Designing a minibinder against a DUF6950 domain-containing protein

The target, a DUF6950 domain-containing protein from Burkholderiales: MSLADYIKAHLCTPFKWGEHDCVLFAARWALLATGTDHLAGVSPWRDARAAMRMVRRMGGMQALMDARLARVHVNLARDGDIALYRRCLCIVSGAHLVGPNHHGLEFIKRTEAECAWSLHS

The starting binder, 93 residues long: SEEEIRRLQRKLKRILDRLIRRGSRKIERKITLIWDNFYDAFLDEDADFEVDLDEEVEAASNRYFGMLYNMIDEMTLKQLKKMAKLLEKLDNE

In silico complex, binder last:
């Protein structure tokens, strides 16, 4: 499944903690793109507090991502790479970062990425 | 009380629905600011949080309406009261 197909499939899927959130959105894409399940061995969560406690246990979102993927400079990130913006994971797609929102996917300026990780290393 | 909690939860949901429909970039910046300052306080239930709604933020995103909306049922009474004061200010702008 291409990145375009993945984005299209979720374009109108509403955000819900434990079902379609920024960690799950990024992890499911990474599984499709690379075959690696980055949440293997991680217990499911059902709500916001459980999701955030999981991230805290991993040492924060940056530490969670550093344990799983190699850093790439935000200016060198490629389509499909994962980026961080204001505590939430996003997928890089062209001029945008893409992540789940209340009524579907939201598109943020790519230049807002705080840091990024490569699916290609 | 549980009655007050449910009343505030419904109030916050209505306010967020209105703010989403208005969709102004200014409101989106303030929601992003609220999200950024609320994240750690949400997890540490006794922690207070402060938001300077006049702080300038470059990026605007409607992403964080959904995140806040989907946290309302998990907020403590203290968090609901503080969030209501913040969101009412935005609603009245």
């Amino acid at each position: 499944m291409s990145l375009a197909d993945y984005i299209k499939a979720h374009l109108c899927t509403p955000f819900k903690w434990g079902e379609h959130d920024c960690v799950l959105f990024a992890a499911r894409w990474a599984l499709l793109a690379t075959g690696t399940d980055h949440l293997a061995g991680v217990s499911p969560w059902r709500d916001a507090r459980a999701a955030m406690r999981m991230v805290r246990r991993m040492g924060g979102m940056q530490a969670l991502m550093d344990a799983r993927l190699a850093r790439v400079h935000v200016n060198l990130a490629r389509d499909g790479d994962i980026a961080l913006y204001r505590r939430c994971l996003c997928i890089v797609s062209g001029a945008h970062l893409v992540g789940p929102n209340h009524h579907g996917l939201e598109f943020i300026k790519r230049t807002e990425a705080e840091c990024a990780w490569s699916l290609h290393s | 009380s549980e009655e007050e909690i449910r009343r505030l939860q419904r109030k916050l949901k209505r306010i967020l629905d209105r703010l989403i429909r208005r969709g102004s970039r200014k409101i989106e910046r303030k929601i992003t600011l609220i999200w950024d300052n609320f994240y750690d306080a949400f997890l540490d239930e006794d922690a207070d949080f402060e938001v300077d709604l006049d702080e300038e933020v470059e990026a605007a995103s409607n992403r964080y309406f959904g995140m806040l909306y989907n946290m309302i049922d998990e907020m403590t009474l203290k968090q609901l009261k503080k969030m209501a004061k913040l969101l009412e200010k935005l609603d009245n702008e």

The target site offers nonpolar side chains, including Phe15, Trp17, Met52 and Cys88, alongside the charged Arg49, Arg56, Arg86 and Arg87. The binder meets it mainly through helices 2 and 3 and the loop between them. Structures and outcomes alike are computed, inferred from a model's assessment of the interface rather than measured. Each candidate carries substitutions in the incumbent, the best binder so far.

1. What does Ala59Tyr do in the loop, where alanine touches target Glu112? Prediction: The model finds binding about as likely as before. The ring adds contact with target Tyr85, to no evident benefit, and alanine stays.

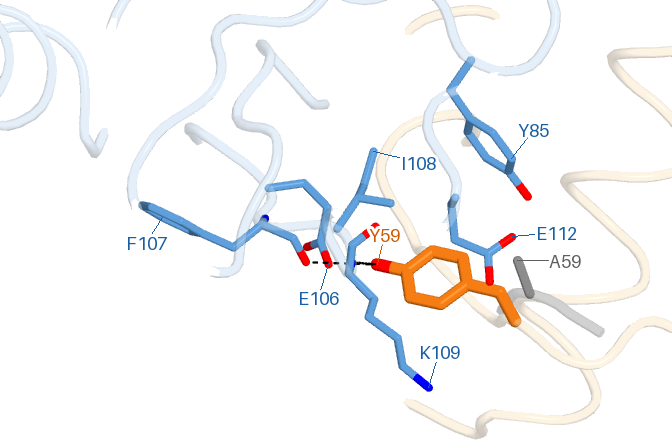
Ala59Tyr near target Tyr85 and Glu112, with the old side chain gray, the new one orange and target residues blue. In every panel, a dashed line is a polar contact in that particular model; only those that persist from model to model count as bonds in the text.

2. Loop residue Arg63 touches target Cys88, Asn101 and Glu106 and hydrogen-bonds to the target's Leu89 backbone. What follows from Arg63Met? Prediction: This candidate is more likely to bind, by the model, and becomes the incumbent. Methionine lies against target Cys88, Cys90, Gly99, Glu106 and Ile108. This largely nonpolar patch probably suits an uncharged, flexible chain better.

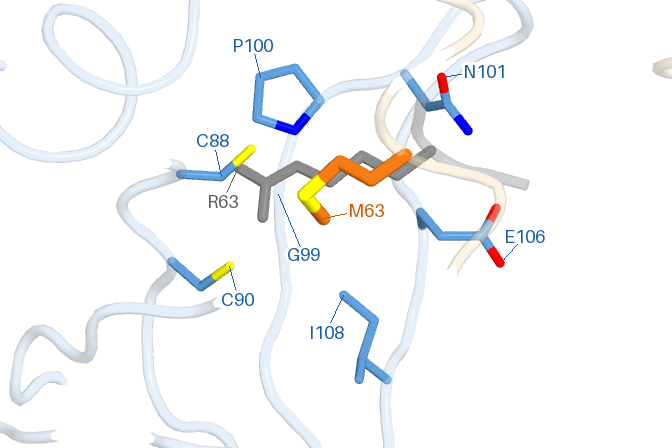
Arg63Met among target Cys88, Cys90, Glu106 and Ile108.

3. How do the loop substitutions Glu45Leu and Thr76Val fare together, when Glu45 forms a salt bridge with target Arg49 and Thr76 only grazes it? Prediction: Binding becomes far less likely, and the model cannot place the binder reliably. Losing the charge pair is a plausible cause, though neither substitution is tested alone.

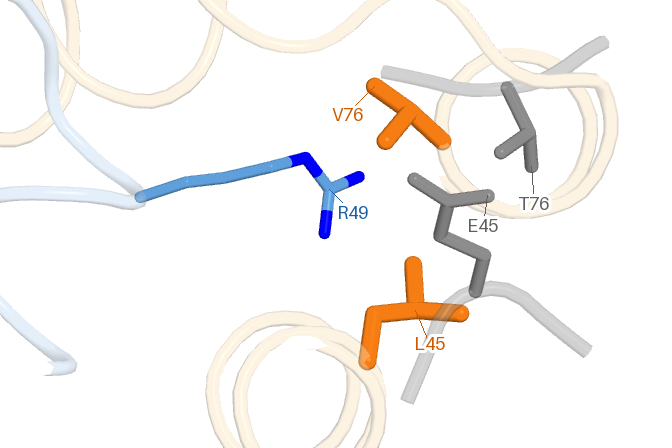
Glu45Leu and Thr76Val beside target Arg49, with the candidate overlaid on the incumbent's pose.

4. Phe42, in helix 2, rests against target Ala48, Arg49 and Met52. What about Phe42Met? Prediction: By the model, this candidate is less likely to bind. Methionine keeps the other partners but loses target Ala48, suggesting that a broad ring fills this spot better. Phenylalanine stays.

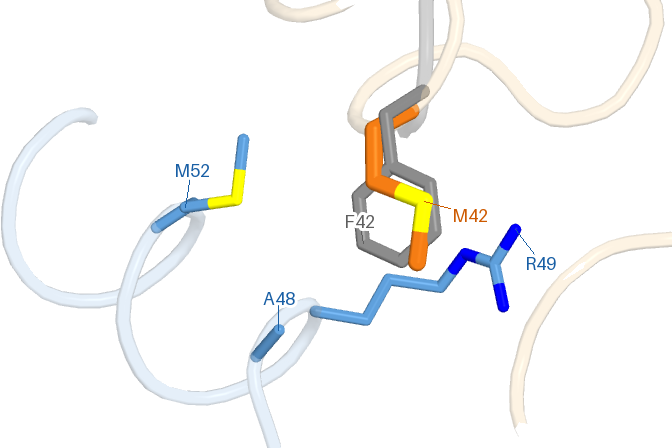
Phe42Met with target Ala48, Arg49 and Met52.

5. Glu74, in helix 3, sits near the like-charged target Asp47 and hydrogen-bonds to the target backbone at Ala48 and Arg49. What does Glu74Trp bring? Prediction: The modelled chance of binding falls. Tryptophan removes the repulsion but also those side-chain hydrogen bonds, and binder Trp35 loses target Trp17 and Met52. The bulky ring may disturb the surrounding fit, and glutamate stays.

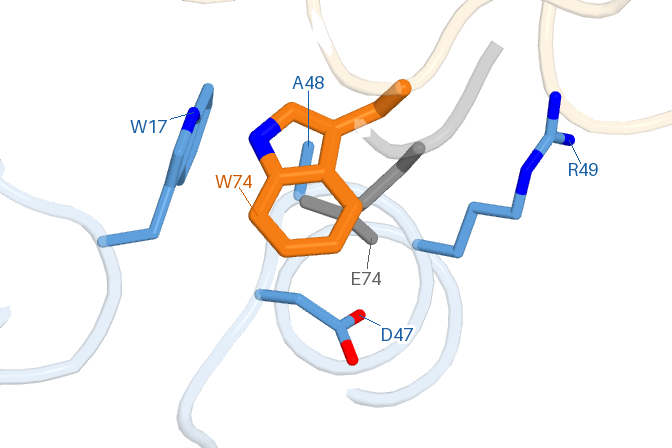
Glu74Trp near target Trp17, Asp47, Ala48 and Arg49.

6. Suppose Asn62Arg, at a loop residue touching target Asn101 and Glu106, accompanies Glu74Leu, at the glutamate bonded to the target backbone? Prediction: The pair is much less likely to bind, by the model, and is dropped. Arg62 gains a salt bridge with target Glu106, but both positions give up side-chain hydrogen bonds. Either loss could be responsible.

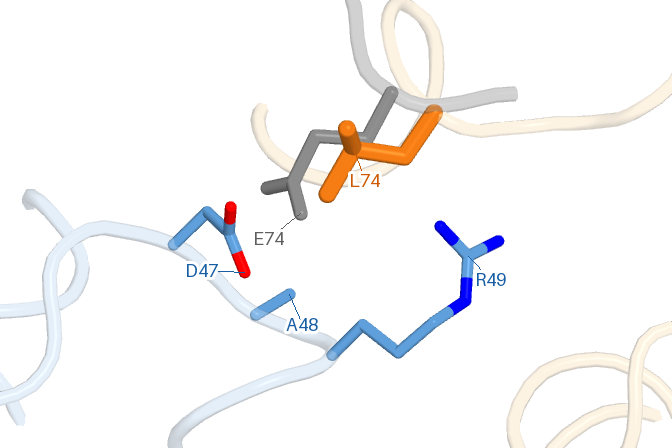
Glu74Leu beside target Asp47, Ala48 and Arg49.

7. Tyr39, in helix 2, lies against target Met52 and Arg87. What happens with Tyr39Phe? Prediction: The model sees essentially no change in the likelihood of binding. Phenylalanine keeps the same partners, so the hydroxyl appears dispensable. The incumbent stands.

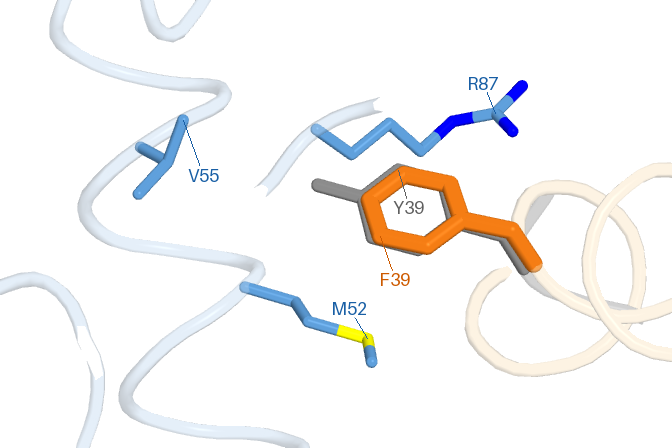
Tyr39Phe with target Met52, Val55 and Arg87.

8. What of Glu74Asp, which keeps the charge but shortens the side chain that reaches the target's Ala48 and Arg49 backbone? Prediction: Binding is less likely, by the model. Aspartate remains near target Asp47 and bonds to Ala48, but its side chain misses Arg49. It seems to keep the repulsion with less compensation, and is set aside.

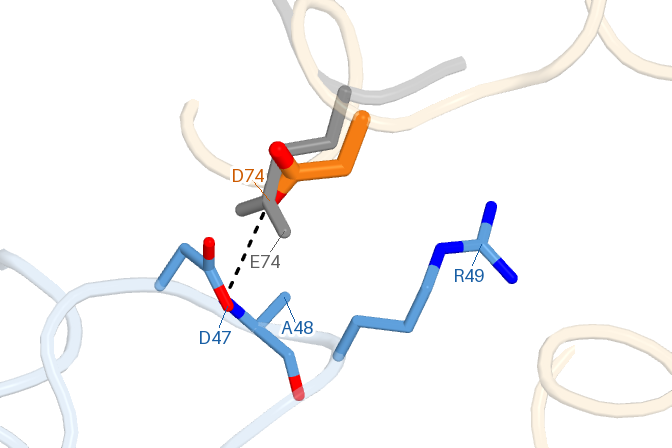
Glu74Asp beside target Asp47, Ala48 and Arg49.

9. Tyr64, in helix 3, hydrogen-bonds to target Arg86 and touches target Cys88. How does Tyr64Leu compare? Prediction: The model rates it more likely to bind, making it the incumbent. Leucine keeps only a contact with target Arg86, while binder Trp35 gains a hydrogen bond to that residue's backbone. A smaller side chain may let its neighbors settle better.

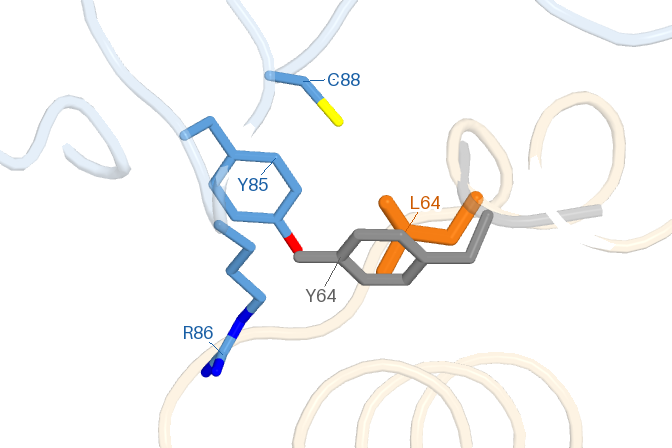
Tyr64Leu near target Tyr85, Arg86 and Cys88.

10. Phe65, next along helix 3, just brushes target Asn101. What does Phe65Ile do? Prediction: Binding is about equally likely in the model. Isoleucine makes no lasting target contact, so this position probably contributes little. Phenylalanine is retained.

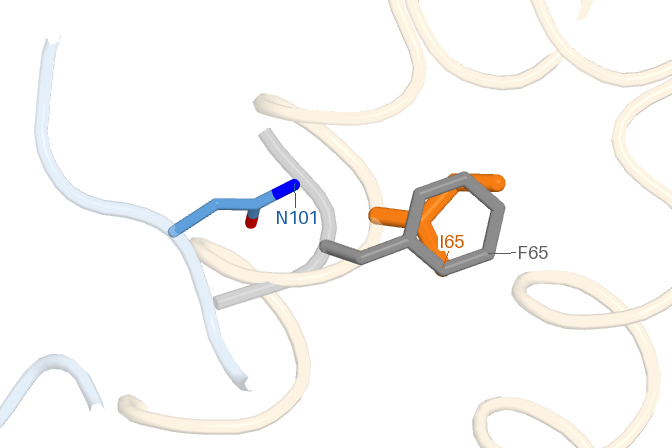
Phe65Ile near target Asn101.

11. In helix 3, Met71 nestles against target Trp17 and Met52, and Glu74 holds the target backbone. What comes of Met71Arg with Glu74Met? Prediction: The model makes binding far less likely and finds no dependable arrangement for the pair of proteins. A charge in a nonpolar patch and the loss of glutamate's hydrogen bonds could each be costly. Neither substitution is kept.

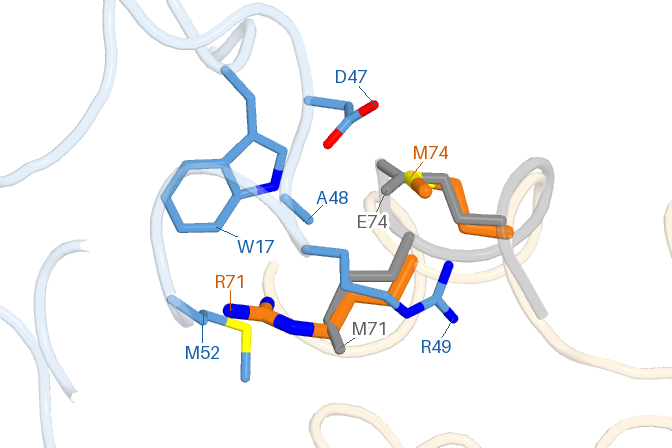
Met71Arg and Glu74Met with target Trp17, Asp47, Ala48, Arg49 and Met52.

12. Now take Phe42Tyr, at the ring against target Ala48, Arg49 and Met52, plus Leu64Ala, at the leucine touching target Arg86: what results? Prediction: This candidate is much less likely to bind, by the model. Tyr42 hydrogen-bonds to target Arg49 but loses Ala48, and Ala64 has no steady partner. Poorer packing at either position may explain it, and the incumbent remains.

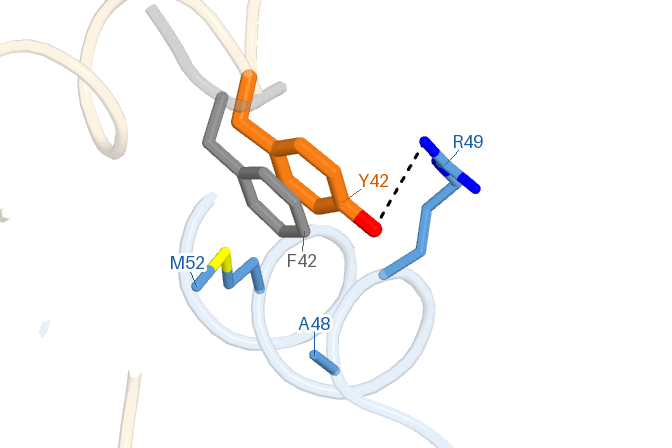
Phe42Tyr with target Ala48, Arg49 and Met52.

13. How does Glu74Tyr fare in place of the glutamate beside target Asp47, Ala48 and Arg49? Prediction: The computed likelihood of binding hardly moves. Tyrosine loses the side-chain hydrogen bonds but sheds the repulsion and reaches target Trp17, which tryptophan did not. These effects may balance, so glutamate is replaceable, although it stays.

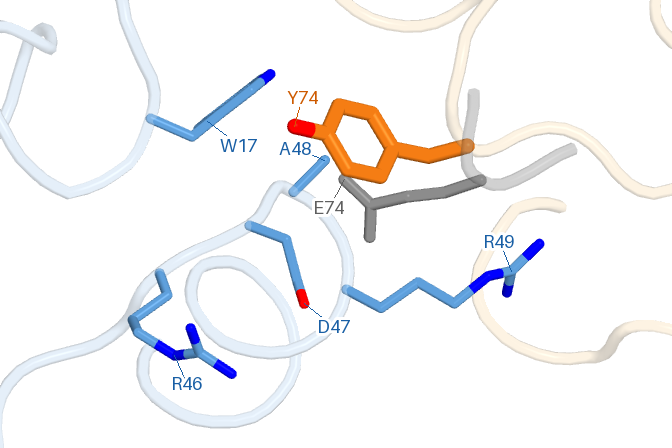
Glu74Tyr near target Trp17, Asp47, Ala48 and Arg49.

14. Ile20, in helix 1, touches target His102, while loop residue Glu58 has no steady partner. What do Ile20Tyr and Glu58Asp do together? Prediction: By the model they make binding more likely, and both enter the incumbent. Tyr20 spans target His102 and His103, and the Asp58 backbone hydrogen-bonds to target Arg86. Either the wider contact or a better-seated loop could account for the gain.

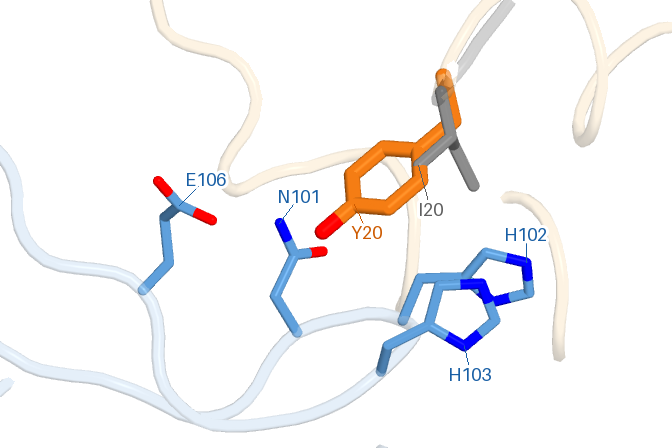
Ile20Tyr near target His102 and His103.

15. With Asp58 bonded to target Arg86, and Glu74 to the target backbone, what about Asp58Asn plus Glu74Ile? Prediction: The modelled chance of binding drops sharply, and both are discarded. Asn58 only skims target Arg86 and Glu112, Ile74 cannot make side-chain hydrogen bonds, and binder Asp44 loses its salt bridge to target Arg56. Their separate costs are unknown.

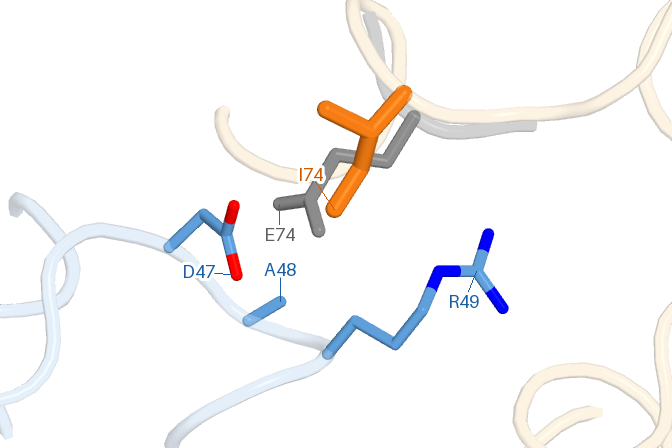
Glu74Ile beside target Asp47, Ala48 and Arg49.

16. Tyr69, in helix 3, leans on target His102. What is the effect of Tyr69Phe? Prediction: The model leaves binding about as likely. Phenylalanine preserves the contact, suggesting that the ring suffices, and the incumbent is unchanged.

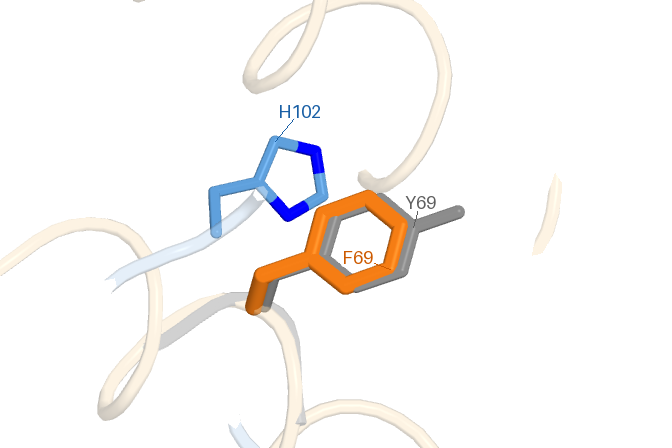
Tyr69Phe against target His102.

17. And if Tyr69Phe, beside target His102, is joined by Asn37Lys, at a helix 2 position with no steady target contact? Prediction: Binding is no more or less likely to any clear degree, by the model. Phe69 keeps its partner and Lys37 finds none, so the added charge apparently goes unused. Neither is adopted.

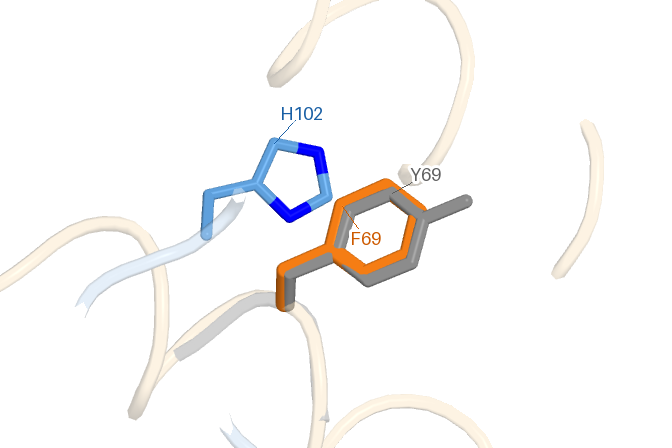
Tyr69Phe and its target neighbor His102.

18. Ala84, in helix 4, makes no regular contact with the target. What does Ala84Val change? Prediction: The model's odds of binding stay roughly level. Valine is also clear of the target, which probably explains the indifference, and alanine stays.

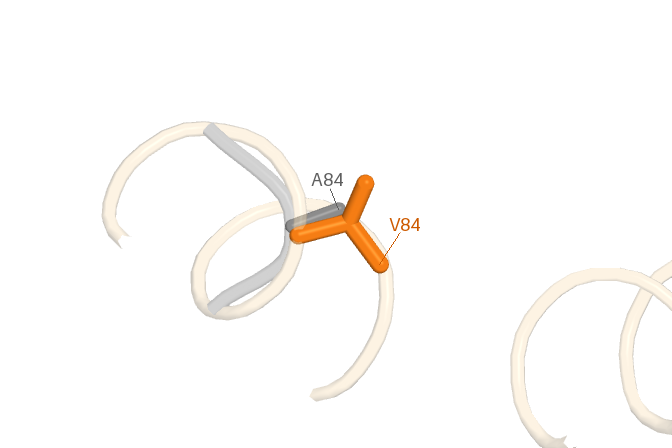
Ala84Val, with no target residue close enough to draw.

The best design is candidate 14, carrying Ile20Tyr, Glu58Asp, Arg63Met and Tyr64Leu. By the model it is far more likely to bind than the starting design, and its interface is predicted with confidence.

Its sequence: SEEEIRRLQRKLKRILDRLYRRGSRKIERKITLIWDNFYDAFLDEDADFEVDLDEEVDAASNMLFGMLYNMIDEMTLKQLKKMAKLLEKLDNE

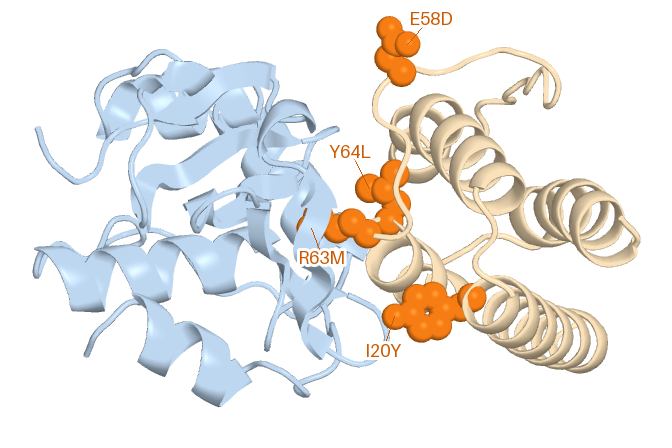
The final complex, with the target pale blue, the binder pale orange and side chains that differ from the start as orange spheres.

What does this target want? The predictions favor nonpolar side chains of suitable size: binder Met63 against target Cys90 and Ile108, Leu64 by target Tyr85, and Phe42 against target Ala48, Arg49 and Met52. Binder Met67 and Met71 cover target Trp17, though neither is tested alone. Tyrosine and phenylalanine serve about equally at binder positions 39 and 69, and Tyr20 with Asp58 is favored as a pair.

Binder Asp36, Asp40, Asp44 and Glu45 form modelled salt bridges with target Arg86, Arg87, Arg56 and Arg49, respectively, although their individual worth is untested. At binder position 74 the predictions favor glutamate, long enough to bond to the target backbone, with tyrosine a comparable alternative. They argue against aspartate or tryptophan there, methionine at 42, and the combinations that remove Glu45, put arginine at 71, shrink 64 to alanine or make 74 aliphatic. The substitutions tried at the binder's outlying positions 37, 65 and 84 bring no predicted gain.